Mutating a nanobody against a Bacillota nucleotidyltransferase domain protein

The target is a polymerase beta nucleotidyltransferase domain-containing protein from Bacillota: MGKLETSGIRPIVIKEITEFAKEYGLKEVILFGSRARGDYERASDIDLAVRSGRIDEFTIAVKEETSTLLDFDVIDLEQPLQEKLRDSIQREGVLIYEEV

The starting nanobody, numbered sequentially along its chain, is: QVQLQESGGGLVQPGSSLRLSCAASGFTFSPRSMHWVRQAPGKGPEWVSIIFSREGPTNYATSVKGRFSISRDNPSKTLYLQMNSLRPEDSAVYYCARKRRNKPGGSGDLWSAIYRGQGTQVTVSS

This is the structural model for those sequences.
Amino acid sequence: MGKLETSGIRPIVIKEITEFAKEYGLKEVILFGSRARGDYERASDIDLAVRSGRIDEFTIAVKEETSTLLDFDVIDLEQPLQEKLRDSIQREGVLIYEEV
Amino acid sequence: QVQLQESGGGLVQPGSSLRLSCAASGFTFSPRSMHWVRQAPGKGPEWVSIIFSREGPTNYATSVKGRFSISRDNPSKTLYLQMNSLRPEDSAVYYCARKRRNKPGGSGDLWSAIYRGQGTQVTVSS
């Protein structure tokens, strides 16, 4: 996707995220925040909004077992979110993974 | 408690080889992915390589692929970086690193997401 290509996240890291999403049974992974918008700084976190599955294990895996120094912020779409945050994800989110 | 100590750096000529070592303690070594990171003067940190715990594969930054080789010896809790065909642009302080599980407070700099040692200086100069 064009927006993933401009996120500053190397393709191997996107692949690693997708593989963990499958392994831990997630139904959806959405990139949001500055990397989804394209206005990220070099050290900006990778912000992921996810739905369903073993999210805590997924979170540990992406933080510790990916080919990047960048940190991750993982939020659960099925928990209460500030309305401003929910609107931002809906407006700017970039799909990384969706269960078929 | 997590402790990492790098060694093996030095001053060498272009085209030389060096092998860096990292002694790890204060955590269970074998199930952890380990990284090498380097920082040249006046530049930000640069990720160099990972060796995965889960499957044991390796990955490298494009700038070093084919010249550097990461390896580990789990019984001795030691991480290695074999550096061949060294170039002046490889000059940096090299750190071995383990990613932190939790970092409260959201976004931070790249150093705040890792445990590392004091580093070992590699200088490639004619």

Every structure and every verdict on binding here comes from computation, and none from experiment.

What does R101N+G106L do to the starting nanobody, our first parent? Predicted affinity is lower. In the parent, R101 of CDR3 lies against the target's E64 and forms a salt bridge with it, while G106 has no lasting contact. The mutant cannot be placed reliably on the target. A short, neutral asparagine cannot make that salt bridge, which may explain the drop, though G106L could also contribute.

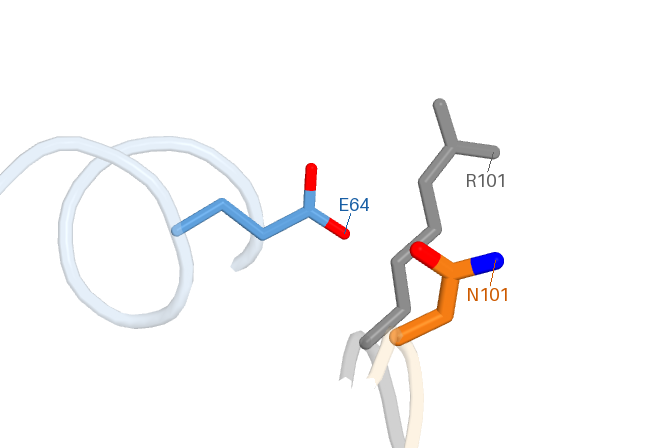
R101N near target E64, with the mutant overlaid on the parent's pose, the old side chain gray, the new one orange and the target blue. Dashes in these pictures mark polar contacts in a single prediction; the text follows the consensus of the predictions, so the two can differ.

How does I50Q+R101A fare? It scores far below the parent, and its binding position is uncertain. Alanine removes the charge that pairs with target E64, and glutamine puts a polar group where the CDR2 isoleucine rests against target S67. Either change could be costly, and the pair does not separate them.

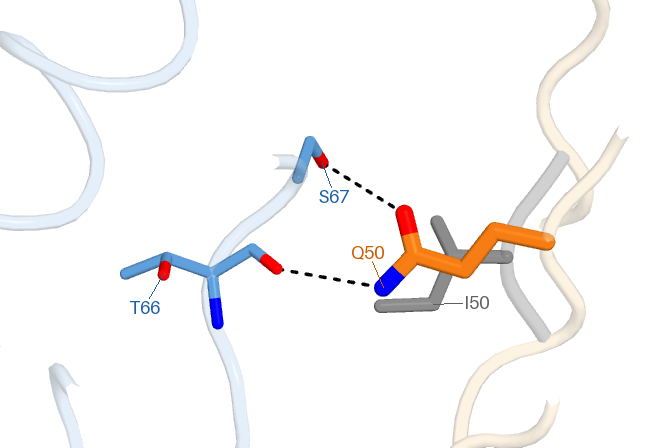
I50Q beside target T66 and S67.

What about I50L alone? Predicted affinity is about the same, so the parent stays. Leucine sits against target E65 and T66 instead of S67. Nearby, the nanobody's H35 gains a hydrogen bond to the backbone of target E64, and its W47 meets target T68. One medium-sized hydrophobic side chain seems to serve about as well as another here.

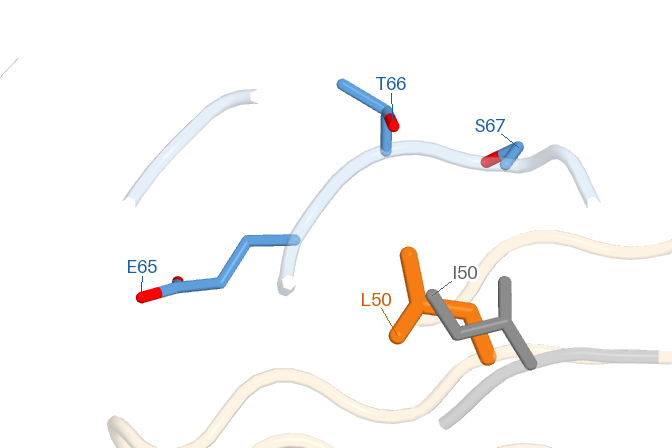
I50L with target E65, T66 and S67.

Does G108Y, in CDR3, make a difference? The mutant scores level with the parent and is set aside. Glycine only grazes target A43, and the much larger tyrosine does no more, so the ring apparently finds nothing useful to lean on.

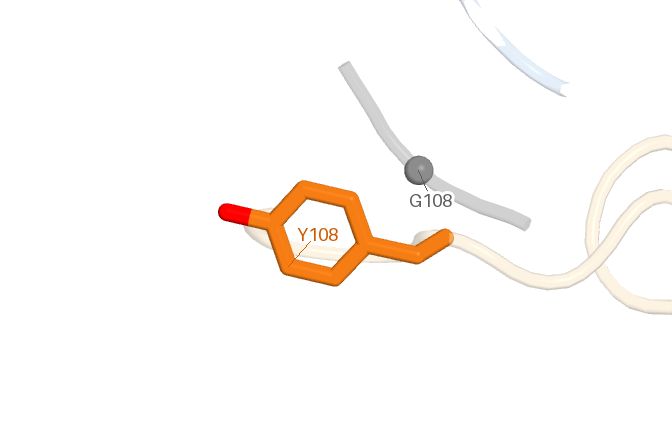
G108Y, with no target residue near enough to show.

What happens with S33N in CDR1? This mutant is predicted to bind more weakly. The parent's serine hydrogen bonds to target E65. Asparagine can donate hydrogen bonds too, but it is larger and may not fit the space. That remains an inference, because the mutant's modelled complex is unreliable.

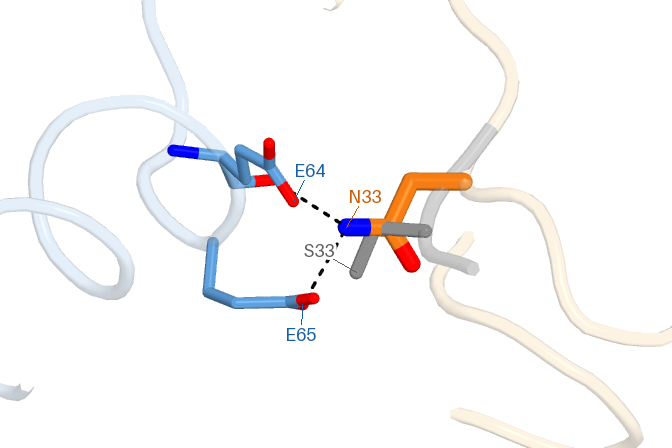
S33N next to target E64 and E65.

And S33R+S107F? Predicted affinity is much lower, with no dependable placement on the target. Arginine might seem a natural partner for target E65, but it replaces the small hydrogen-bonding serine with a very long side chain. S107 in CDR3 has no stable contact to lose, so crowding at position 33 is a reasonable suspect, although the phenylalanine cannot be cleared.

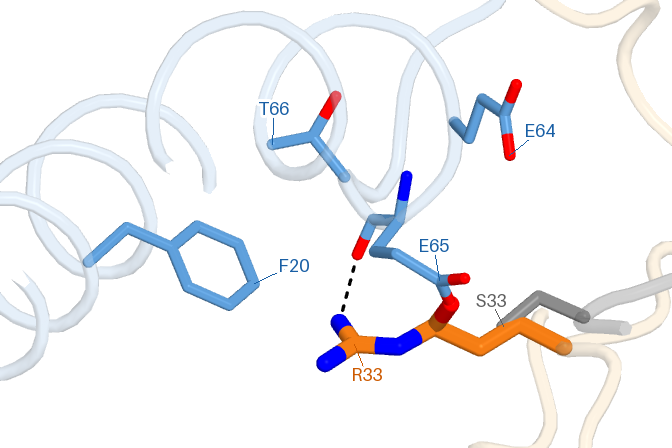
S33R among target F20, E64, E65 and T66.

Does S107G matter on its own? Predicted binding is essentially unchanged, and the parent is retained. Neither serine nor glycine holds a contact with the target, which suggests the serine hydroxyl is dispensable.

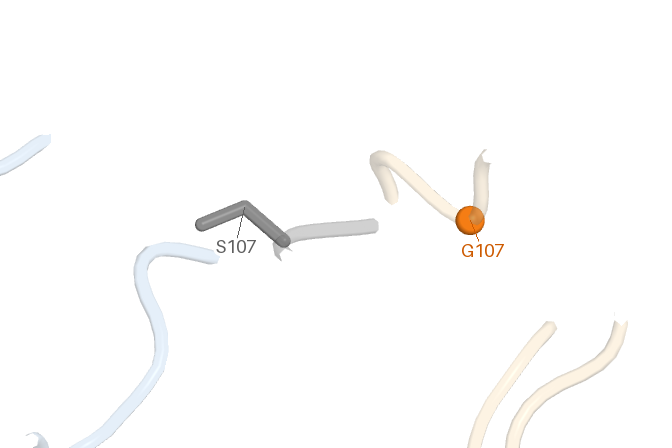
S107G, with the parent overlaid on the mutant's pose and no target residue in range.

What comes of H35E in CDR1? The mutant is predicted to bind far more weakly. The parent's histidine only brushes target E64, T66 and T68, and the mutant gives no trustworthy structure to compare. A likely cause is the negative charge brought close to target E64. Even a residue with faint contacts can occupy a demanding spot.

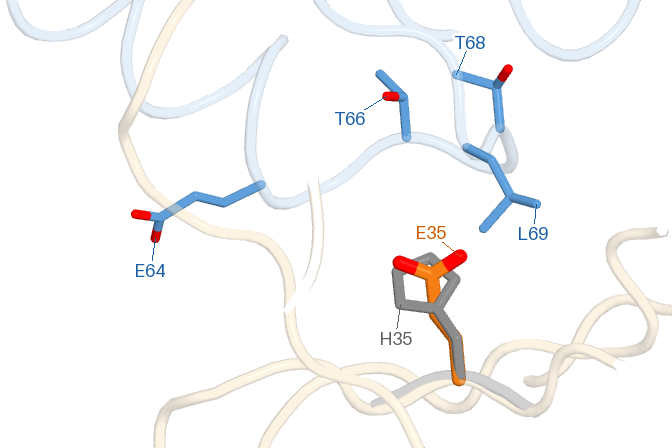
H35E overlaid on the parent's pose, with target E64, T66, T68 and L69.

How does S107T compare with the parent? It scores about the same and is not kept. Threonine adds a methyl group to this CDR3 side chain but, like serine, forms no persistent contact with the target.

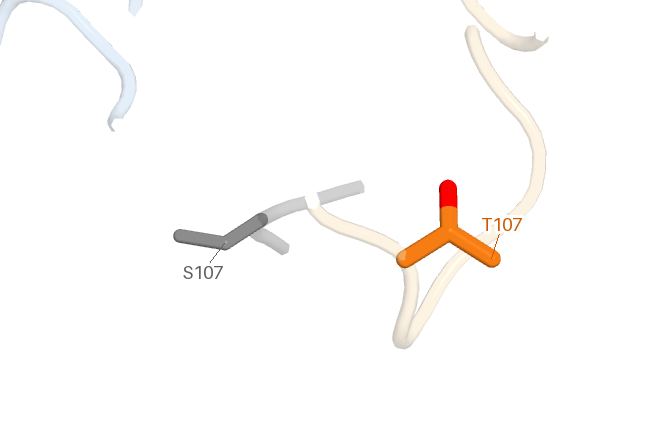
S107T, with the parent laid onto the mutant's pose and no target residue close by.

What is the effect of G106P? Predicted affinity holds steady, and the parent stays. Proline restricts the backbone far more than glycine does, yet neither residue engages the target consistently. This stretch of CDR3 appears to tolerate quite different residues.

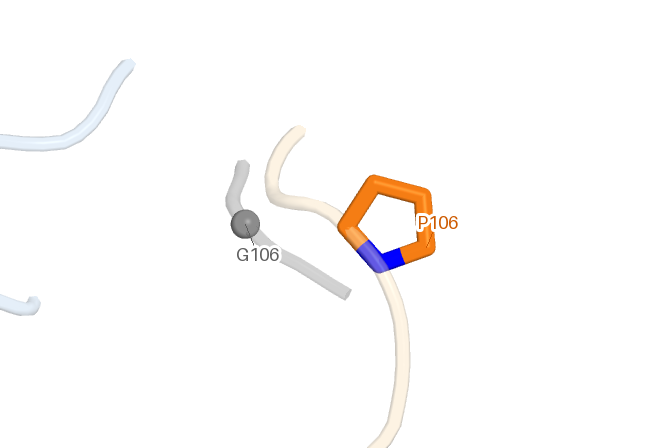
G106P, with the parent superimposed on the mutant's pose and no target residue near enough to draw.

Where does H35R+K99T land? Far below the parent in predicted affinity. K99 in CDR3 hydrogen bonds to the target backbone at K63, T68 and L70 and lies against L69, and threonine is probably too short to do the same. Arginine meanwhile adds length and charge where H35 makes only light contact. The mutant's position on the target is unresolved, and the loss cannot be assigned to either mutation.

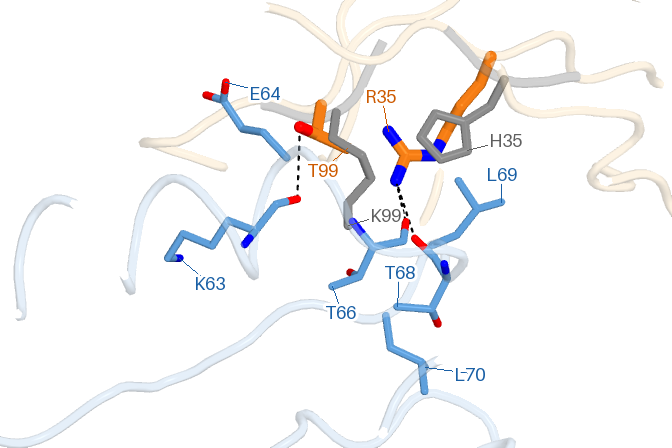
H35R+K99T with target K63, E64, T66, T68, L69 and L70.

What does the CDR3 pair R101Y+K103H do? It scores on a par with the parent and is not carried forward. Tyrosine gives up the salt bridge to target E64 but hydrogen bonds to it and rests against both K63 and E64. Histidine only skims target D71, which lysine contacted more fully. The nanobody's S33 gains contacts with target E64, while its L110 loses target L70. The changes may cancel, and the salt bridge from position 101 seems replaceable in this setting.

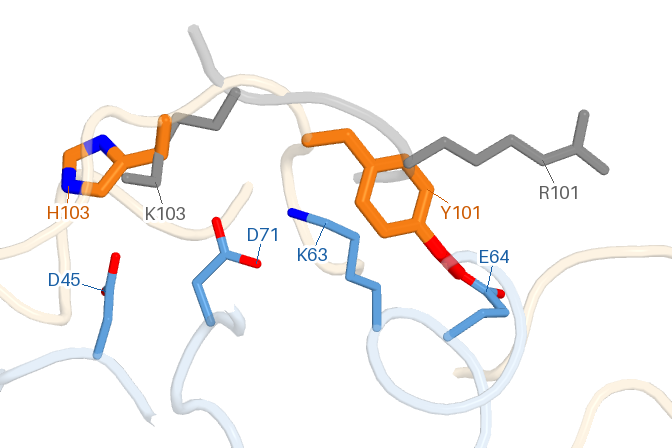
R101Y+K103H with target D45, K63, E64 and D71.

How does F52R in CDR2 turn out? Predicted affinity is much higher, and this mutant becomes the parent. Phenylalanine simply lies against target E65. Arginine keeps that contact, hydrogen bonds to the E65 backbone and reaches target E16 for a salt bridge, so a long, positive side chain appears to suit this acidic patch much better.

The surrounding interface shifts too. The nanobody's H35 bonds to the backbone of target E64, and framework residues P45 and W47 gain contact with target L69 and T68, respectively. Its S33 loses the bond to target E65, while I50 and L110 come away from target S67 and L70.

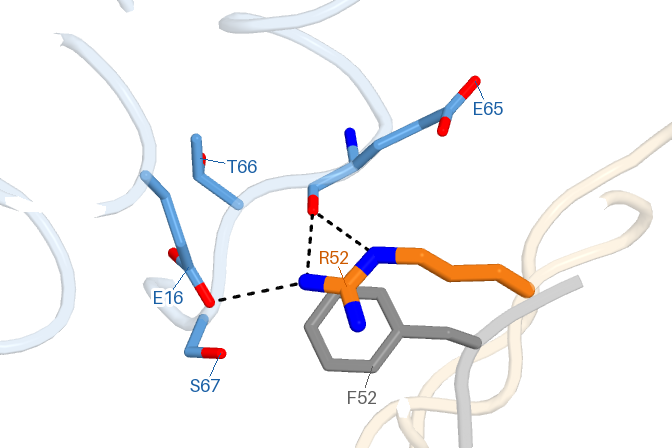
F52R with target E16, E65, T66 and S67.

With R52 in place, what does P31K+S33G do in CDR1? The mutant is predicted to bind more tightly and takes over as parent. Position 31 has no regular target contact before or after. S33 now only grazes target E64 and E65, whereas glycine hydrogen bonds to E65 through its backbone. The nanobody's S53 also gains bonds to E65 and its I50 meets target T66, though L110 loses target R42. Removing a side chain may let E65 settle closer, consistent with the poorer results for larger residues at 33, but P31K may share the credit.

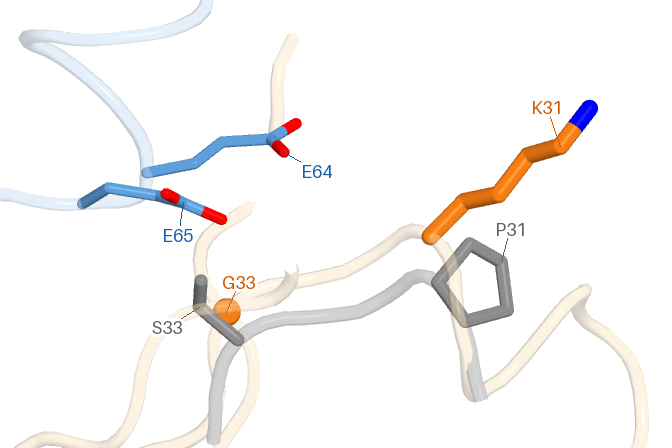
P31K+S33G with target E64 and E65.

What follows from I50Q+R52H? It scores far below the new parent. Glutamine keeps isoleucine's contacts with target E65 and T66 and adds hydrogen bonds to S67 and the E65 backbone. Histidine touches target F20 and bonds to E65, but the salt bridge to E16 is gone. The nanobody's N59 switches its hydrogen bond from target S67 to E16. The lost charge pair may outweigh the new bonds, or burying a polar glutamine may be costly, or both.

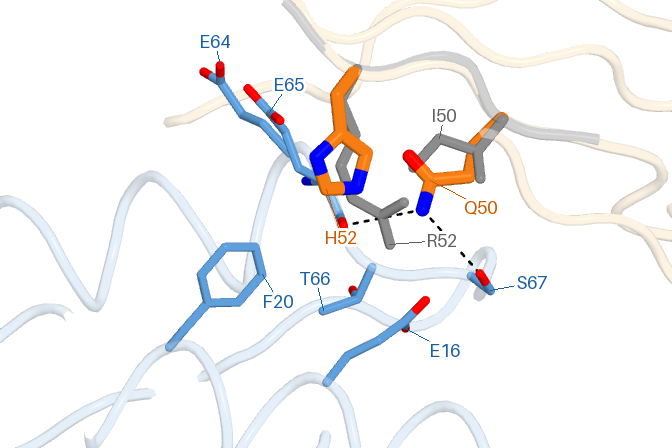
I50Q+R52H with target E16, F20, E64, E65, T66 and S67.

How about I50H+L110M? Predicted affinity is lower. Histidine retains contact with target E65 and T66 and hydrogen bonds to S67 and the T66 backbone. In CDR3, methionine keeps leucine's contact with target L69 but loses A43. Other contacts appear, including a salt bridge from R52 to target E19, while the nanobody's H35 loses its bond to target E64, and W47 and K99 no longer press against target T68 and K63. The contacts give no single cause, but again extra hydrogen bonds at position 50 do not ensure a better result.

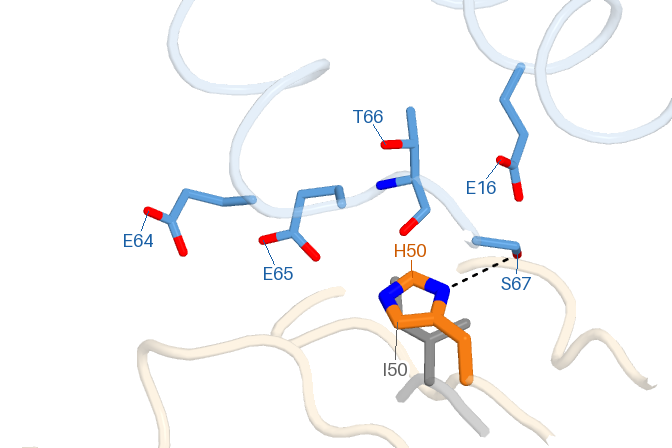
I50H with target E16, E64, E65, T66 and S67.

What does K99L do by itself? The mutant is predicted to bind far more weakly. Lysine lies along target K63 and E64 and hydrogen bonds to the backbone of K63, T68 and L70. Leucine makes only glancing contact with K63, T68 and L69, and the nanobody's W47 and A113 lose their hold on target T68 and D71. This single mutation isolates position 99. The site appears to need an amino group on a long stalk to satisfy backbone carbonyls, which a hydrocarbon side chain cannot do.

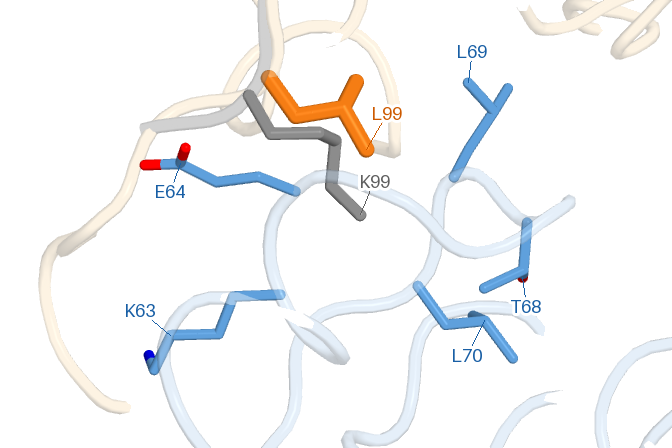
K99L with target K63, E64, T68, L69 and L70.

How does P57K+A113N compare? It scores above the parent and replaces it. Position 57 in CDR2 has no settled contact with either side chain. In CDR3, alanine's contact with target D71 gives way to a hydrogen bond from asparagine to the backbone of target L69. The nanobody's R52 also meets target F20, and its L110 regains target L70. The new backbone bond is a plausible source of the gain, though neither mutation is tested alone.

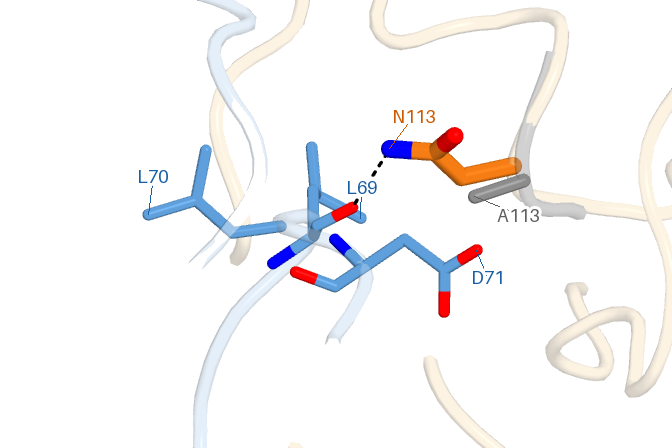
A113N with target L69, L70 and D71.

Does D109N change the picture? Predicted affinity is about the same, so the parent stands. Aspartate and asparagine both just brush target A43, suggesting that the negative charge at this CDR3 position matters little.

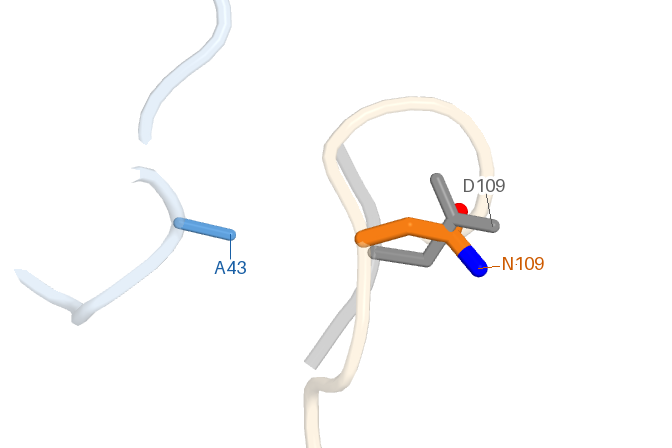
D109N beside target A43.

The best design overall is P31K+S33G+F52R+P57K+A113N, which has a confidently modelled interface and is predicted to bind far more tightly than the start: QVQLQESGGGLVQPGSSLRLSCAASGFTFSKRGMHWVRQAPGKGPEWVSIIRSREGKTNYATSVKGRFSISRDNPSKTLYLQMNSLRPEDSAVYYCARKRRNKPGGSGDLWSNIYRGQGTQVTVSS

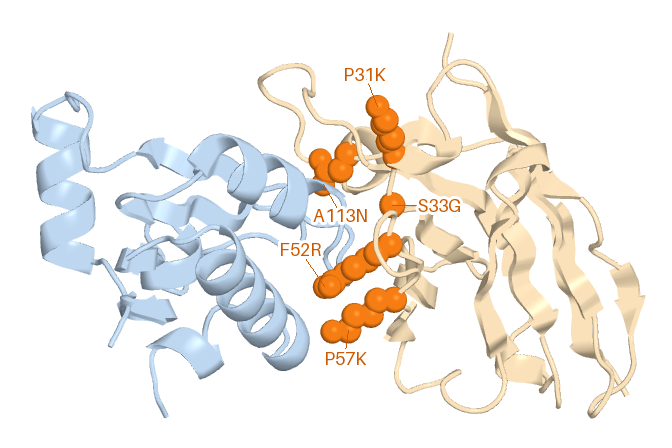
The final complex, with the target pale blue, the nanobody pale orange and the side chains that differ from the start as orange spheres.

The predictions favor a binder that grips the target's K63 to L70 stretch, largely through backbone hydrogen bonds, and meets the surrounding acidic residues with positive charge. The clearest cases are lysine at nanobody position 99, bonding to the target backbone, and arginine at 52, pairing with target E16. In the final model, the nanobody's R32 and R101 also pair with target E64, R54 with target E23, and K103 with target D45 and D71. Not every charge looks essential, since R101Y+K103H is tolerated in the starting design.

Around target E65, the models prefer a small residue at nanobody position 33, with glycine in the best design and S53 supplying further hydrogen bonds. Position 50 does best with isoleucine or leucine, and 35 with its histidine. The nanobody's V37, P45, W47 and L110 give target L69 a hydrophobic surround, while asparagine at 113 bonds to its backbone.

The predictions argue against replacing K99, putting an acid at 35 or enlarging 33. With less certainty, because the mutations come in pairs, they also disfavor polar residues at 50, arginine at 35, histidine at 52 and short side chains at 101. Single mutations at nanobody positions 106 to 109, which hardly reach the target, leave predicted affinity about where it was.